Biochemist: The target is the HptB-dependent secretion and biofilm anti anti-sigma factor from Marinagarivorans.

Target sequence: MIVEERENGKFILVLDDVFDFKRVEEFRACYEGISLEKSKEVSIDFTHTRYMDSSALGMLLNVKNYFKSSSATIKIVSVNEQIRKILTISRFDQRFVIE

Starting minibinder: SEQQRFIEELKRLEDELLKALEAALEEEDPEERARRFKEVRRIYDELARVFRRFIKKGFPGASPDVTDAFRNFIDMMGEILQ

Here is the predicted structure of the unmutated complex.
Amino acid sequence: MIVEERENGKFILVLDDVFDFKRVEEFRACYEGISLEKSKEVSIDFTHTRYMDSSALGMLLNVKNYFKSSSATIKIVSVNEQIRKILTISRFDQRFVIE
Amino acid sequence: SEQQRFIEELKRLEDELLKALEAALEEEDPEERARRFKEVRRIYDELARVFRRFIKKGFPGASPDVTDAFRNFIDMMGEILQ
């Protein structure tokens, strides 16, 4: 997975095809590399992600907690239908901007 | 390993909890919906108990990211179920 910096404090964290606890340390390293001071928007990009398990929900909450003291908006973008259903059941739309 | 067995059990309980929550949210009959939410609460309480035991064991190689992920999930679900 990789972090891409855009203009105006926008950062995009591009996930791989499977998002689960096997990737938890790599995921942390990615979002901790994002400047808390510069970031205005952090998008977690699921374009290539076909599968996630319930452990991935906790990993997403870890990133929101990391940015809690920041003004950055945390977004979840480009999820497939099955991942969107999991996010809706767990009411992630009340915690994240989901596009 | 004992740590890995805990992690697998915590994941299994999280999956079971989400499935029970989905069933409860889709239930249209108020009495059956209430029973399904009692089942959701039972699974949540078990998840919280297993997590407390996991922390109490204090596995020296445990990733803080894994522990935090379980903690944050449990906190979120506790908020949803209140």
């Amino acid at each position: 997975m990789i972090v891409e910096e855009r203009e105006n404090g926008k950062f995009i964290l591009v996930l791989d095809d499977v998002f689960d606890f096997k990737r938890v340390e790599e995921f942390r390293a990615c979002y901790e590399g994002i400047s808390l001071e510069k970031s205005k928007e952090v998008s977690i990009d699921f374009t290539h992600t076909r599968y996630m398990d319930s452990s991935a929900l906790g990993m997403l909450l870890n990133v929101k907690n990391y940015f809690k003291s920041s003004s950055a908006t945390i977004k979840i973008v480009s999820v497939n239908e099955q991942i969107r259903k999991i996010l809706t059941i767990s009411r992630f739309d009340q915690r994240f901007v989901i596009e | 390993s004992e740590q890995q067995r805990f992690i697998e059990e915590l994941k299994r309980l999280e999956d079971e909890l989400l499935k029970a929550l989905e069933a409860a949210l889709e239930e249209e009959d108020p009495e059956e919906r209430a029973r399904r939410f009692k089942e959701v609460r039972r699974i949540y309480d078990e998840l919280a108990r297993v997590f407390r035991r996991f922390i109490k064991k204090g596995f020296p190689g445990a990733s803080p990211d894994v522990t935090d992920a379980f903690r944050n999930f449990i906190d979120m679900m506790g908020e949803i179920l209140q």

Structural biologist: All structures and binding outcomes here are computed predictions, not measurements.

Biochemist: Binder L18 rests on target S54 and L57, E22 pairs with target K85, and A69 touches target F21, G58 and N62. Is L18S+E22W+A69H an improvement or a regression?

Structural biologist: A large predicted regression. No reliable pose emerges, so the responsible replacement is unclear.

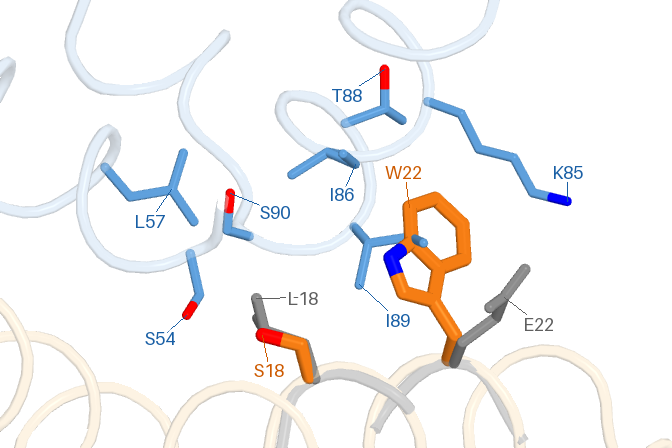
E22W and L18S, overlaid on the earlier pose near target L57 and K85, with old side chains gray, new ones orange and target residues blue. Throughout, dashed lines are the polar contacts of just the one model drawn; the text counts only contacts that most of the models share.

Biochemist: On the target, K11 contacts F21 and D53, E14 and D15 hydrogen-bond to S54, and N72 meets L61 and N62. How would you categorise K11R+E14R+D15F+N72Y?

Structural biologist: Strongly affinity-reducing, by prediction. The complex is too uncertain to read, though larger side chains may crowd these sites.

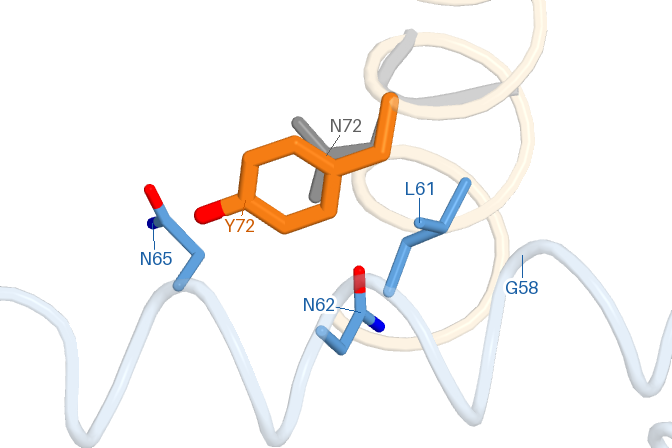
N72Y, overlaid on the earlier pose beside target L61 and N62.

Biochemist: Is K11D+L18N+D65E+F73L bad news? Besides the K11 and L18 contacts, D65 meets target V24, R28 and N62, and F73 lies against target L57.

Structural biologist: Yes, predicted binding suffers badly, with no dependable pose. Aspartate might repel target D53, and asparagine is a polar partner for target L57.

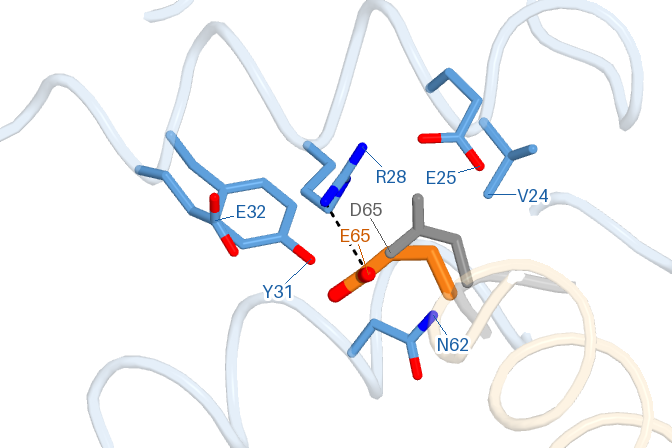
D65E near target V24, E25 and R28.

Biochemist: K11F+L18W+A69L+I80P changes three familiar sites plus I80, which leans on target S90 and R91. Improvement or regression?

Structural biologist: A large predicted regression, again without a trustworthy pose. Tryptophan may be too bulky and proline may disturb the helix. The starting design stays.

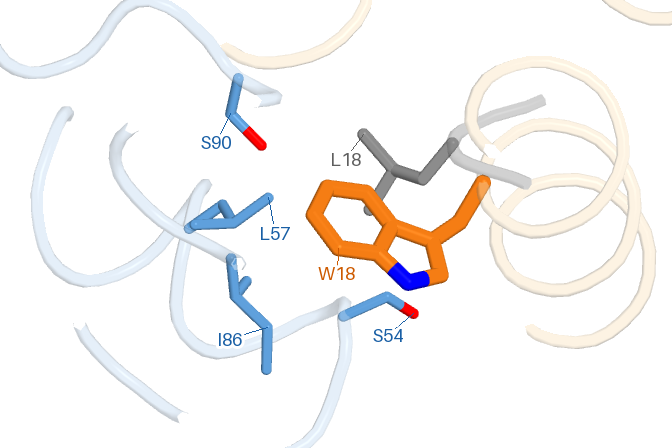
L18W near target S54, L57 and I86.

Biochemist: Where does A69M alone fall? That alanine, in binder helix 3, touches target F21 and G58 and has a backbone hydrogen bond with target N62.

Structural biologist: It is predicted to enhance affinity and becomes the best design so far. Methionine keeps those contacts and reaches target S55 and M59. Its flexible, nonpolar chain probably fills space that alanine leaves empty, outweighing the lost contacts of binder K11 with target D53 and binder F70 with target F21.

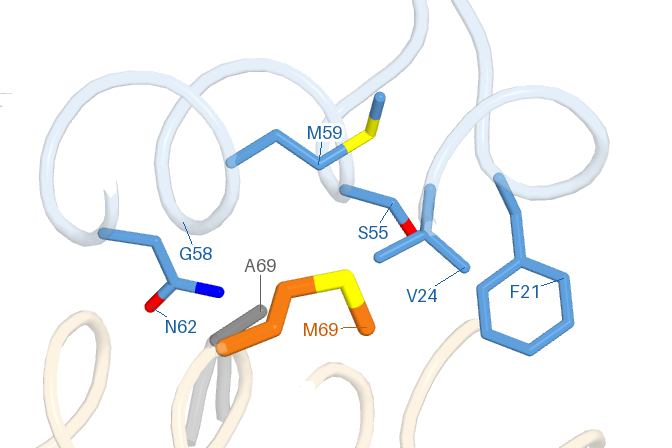
A69M among target F21, S55, G58 and M59.

Biochemist: Is L18E+E79R+I80K bad news? L18 and I80 provide nonpolar packing, and E79 forms a salt bridge with target R95.

Structural biologist: Yes, modelled binding falls sharply. E18 only grazes the target, R79 sits near target R95, and K80 approaches target R91. Like-charge repulsion and lost packing probably outweigh new bonds, including one from K80 to the target's I89 backbone.

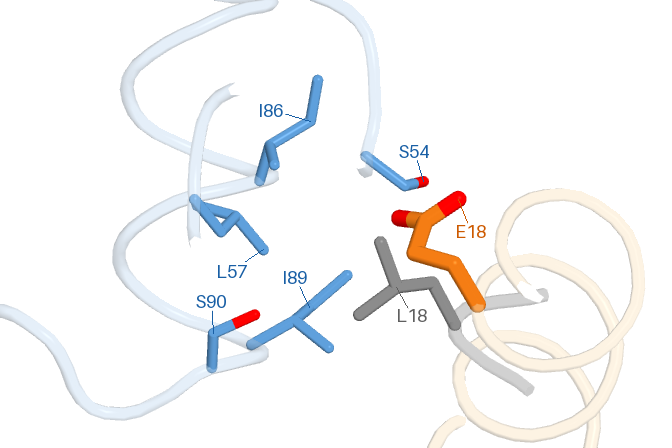
L18E near target S54, L57 and I89.

Biochemist: E22 lies against target K85 and pairs with its charge. Does E22I improve on the best design so far?

Structural biologist: It is predicted to perform on par, so it isn't kept. Isoleucine settles against target I89, perhaps trading the salt bridge for an equally useful nonpolar contact.

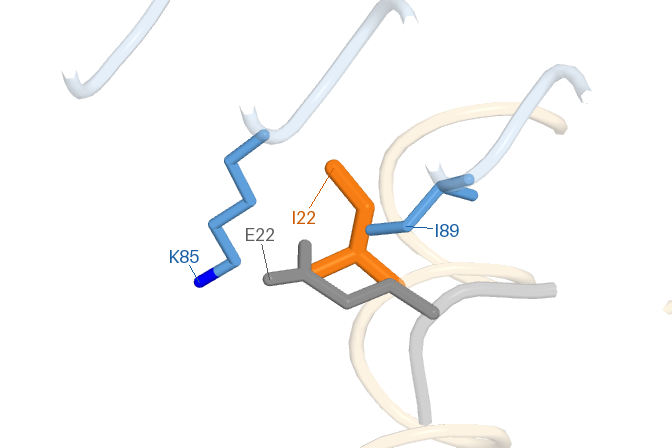
E22I beside target K85 and I89.

Biochemist: Categorise E14D+E22R+V66A+F73G. On the target, E14 skims S54 and S55, E22 pairs with K85, V66 touches F21, and F73 covers L57.

Structural biologist: Strongly affinity-reducing in the prediction, with no convincing pose. Shrinking V66 and F73 plausibly strips away hydrophobic packing, while arginine could repel target K85.

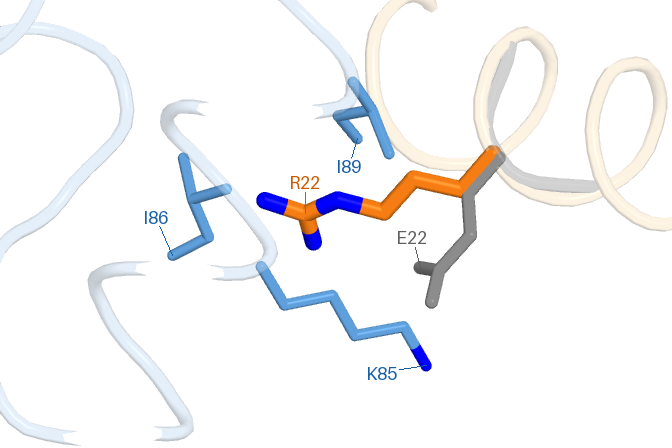
E22R, overlaid on the earlier pose near target K85 and I89.

Biochemist: Binder E26 also forms a salt bridge with target K85. Is E26D bad news?

Structural biologist: No, the prediction is neutral, and E26 stays. The shorter acid still reaches the lysine.

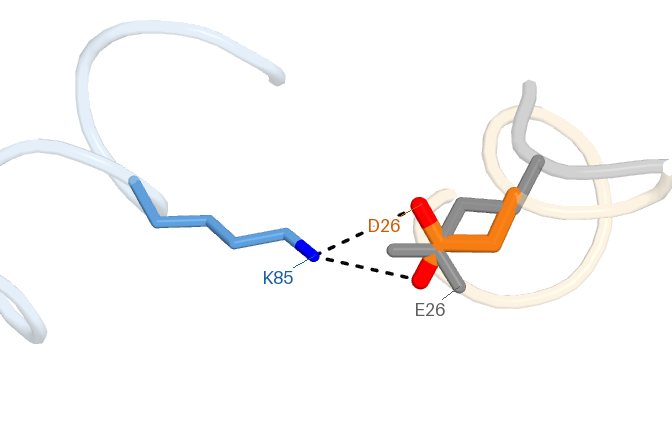
E26D beside target K85.

Biochemist: Is K11R+D15N+D65A an improvement or a regression? K11 touches target F21, D15 brushes target S54, and D65 contacts target R28 and N62.

Structural biologist: A predicted improvement, and all three replacements carry forward. R11 keeps F21 and restores the salt bridge to target D53, while N15 still brushes S54. A65 retains its packing and backbone bond but gives up the salt bridge to R28, and binder S63 gains a hydrogen bond to target E25. Arginine's reach may help, but no replacement is isolated.

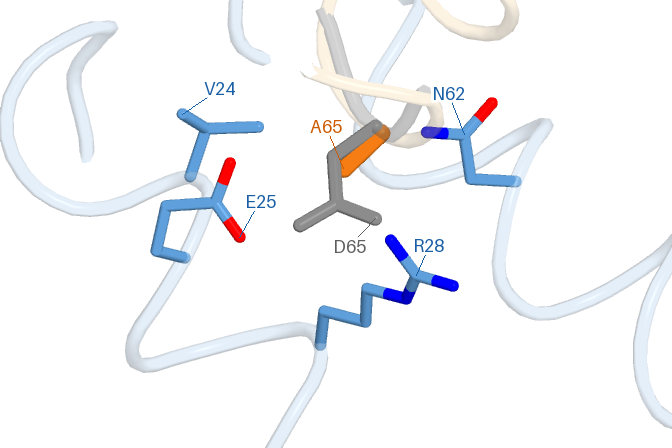
D65A near target E25, R28 and N62.

Biochemist: What category fits Q3M+E26L+T67I? Of these, only E26 steadily contacts the target, at K85.

Structural biologist: Affinity-neutral as modelled, and not kept. None of the new side chains makes a lasting contact, so that salt bridge seems dispensable.

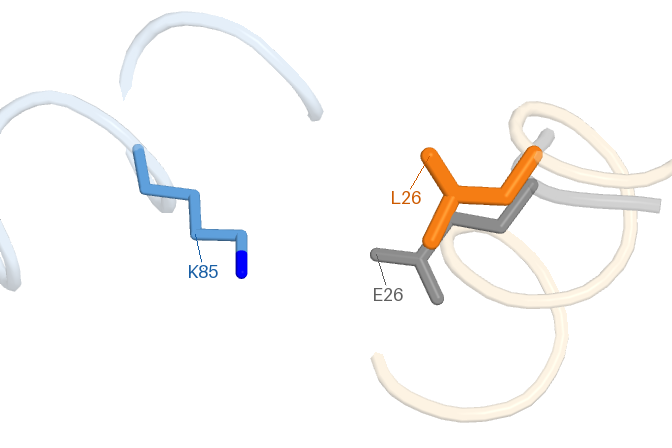
E26L near target K85.

Biochemist: N72, in helix 3, rests on target L61 and hydrogen-bonds to target N62. Is N72P bad news?

Structural biologist: Yes, predicted binding drops steeply. Proline still touches L61, but the N62 bond goes, as do the backbone bonds from binder A65 and M69 to N62, and M69's contact with target G58. Lacking an amide hydrogen, proline probably distorts the helix.

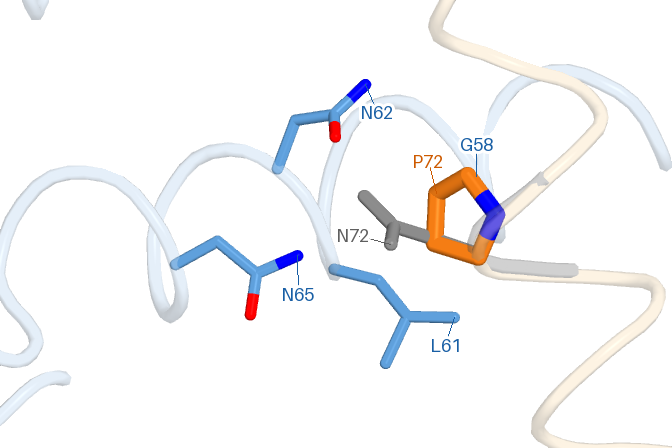
P72 in place of N72, beside target G58, L61 and N62.

Biochemist: I80 sits against target S90 and R91. Improvement or regression for I80L?

Structural biologist: Neither; the prediction is on par, so I80 stays. Leucine, similar in size and character, makes the same contacts.

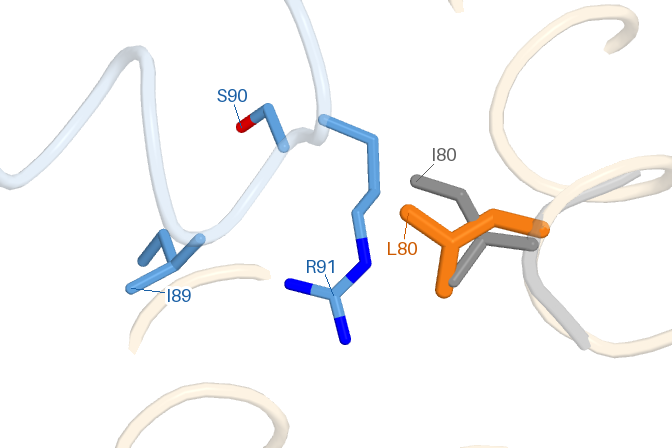
I80L beside target S90 and R91.

Biochemist: Categorise E14A+D29S+N72A+I80L. E14 grazes target S54 and S55, loop residue D29 has no steady contact, and N72 and I80 sit as before.

Structural biologist: Predicted to be affinity-enhancing, making this candidate the best design so far. A14 skims target S54, S29 stays clear, A72 keeps target L61, and L80 keeps target R91. Binder N15 now hydrogen-bonds to S54's side chain and backbone, although some contacts go, including R11's salt bridge. Helix-friendly alanines may help the fit, but the credit belongs to the set. Position 72 apparently can do without its bond to target N62.

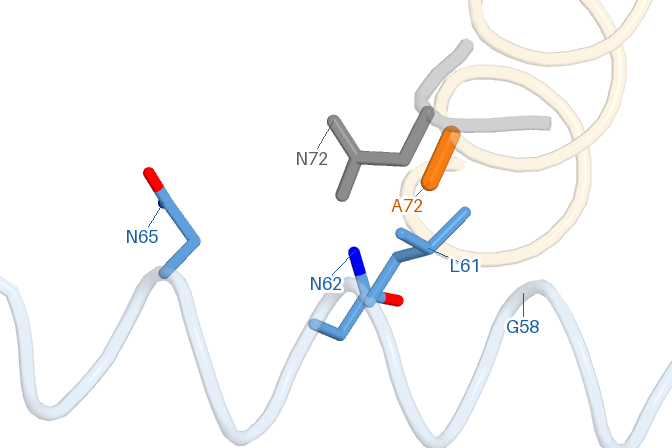
N72A beside target L61 and N62.

Biochemist: Is P64D+A65E+M69S+F73L bad news? On the target, P64's backbone bonds to R28, A65 touches E25 and R28, M69 contacts F21, V24, S55, G58 and N62, and F73 covers S54 and L57.

Structural biologist: Yes, computed binding is far weaker. D64 hardly reaches R28, E65 brings its negative charge near E25, S69 loses V24 and S55, and L73 loses S54. Thinner packing and repulsion are likely causes.

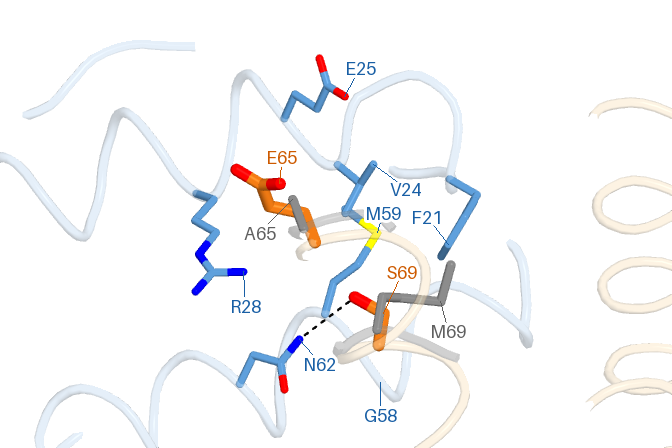
M69S and A65E near target F21, V24, E25 and R28.

Biochemist: Is A14M+L21E+D68E an improvement or a regression? Binder A14 and L21 lightly touch target S54 and I89 respectively, while D68 pairs with target R28 and has a backbone bond to target N62.

Structural biologist: A predicted regression. M14 gains packing on S54 and E21 still grazes I89. E68 keeps its salt bridge, but the backbone bonds from positions 68 and 69 to N62 disappear, as does N15's to S54. The larger side chains may unseat the helices.

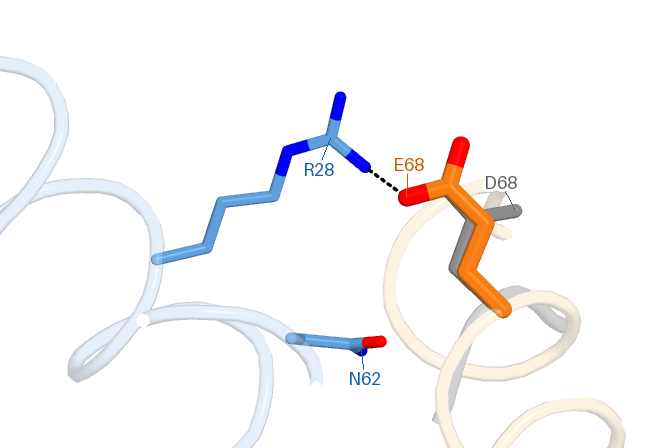
D68E beside target R28 and N62.

Biochemist: Which design is best overall, and what does this target want?

Structural biologist: It carries K11R+E14A+D15N+D29S+D65A+A69M+N72A+I80L, and is predicted to bind far better than the start.

Final sequence: SEQQRFIEELRRLANELLKALEAALEEESPEERARRFKEVRRIYDELARVFRRFIKKGFPGASPAVTDMFRAFIDMMGELLQ

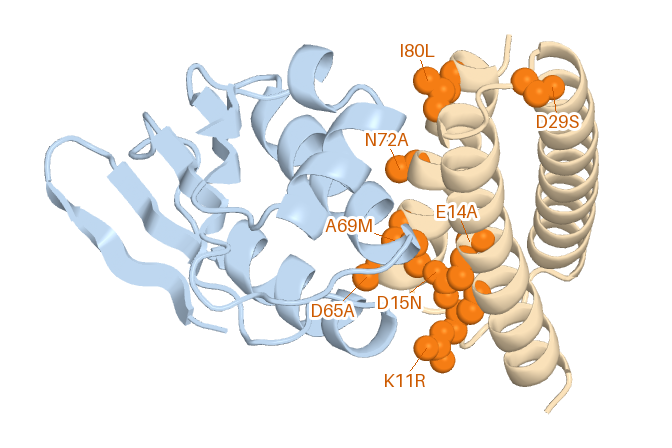
The final complex, target pale blue and binder pale orange, with side chains that differ from the start as orange spheres.

Structural biologist: The predictions favor a nonpolar core. Binder position 69 suits methionine, the only replacement that helps by itself, lying across target F21, V24, S55 and G58. Binder L18, F73 and M76 cover target L57 and its surroundings, while I7, R11, V66 and F70 gather around target F21. Position 80 accepts isoleucine or leucine.

Around that core, they favor asparagine at 15 bonding to target S54, acids at 68 and 79 facing target R28 and R95, and backbone bonds to target N62. Alanine fits at 14, 65 and 72, though the evidence comes from combinations, and individual salt bridges to target K85 look optional.

They disfavor proline within helix 3, most clearly at 72. Judging from combined replacements, also avoid small or polar residues in the core, positive charge facing target R91 and R95, and glutamate at 65 beside target E25.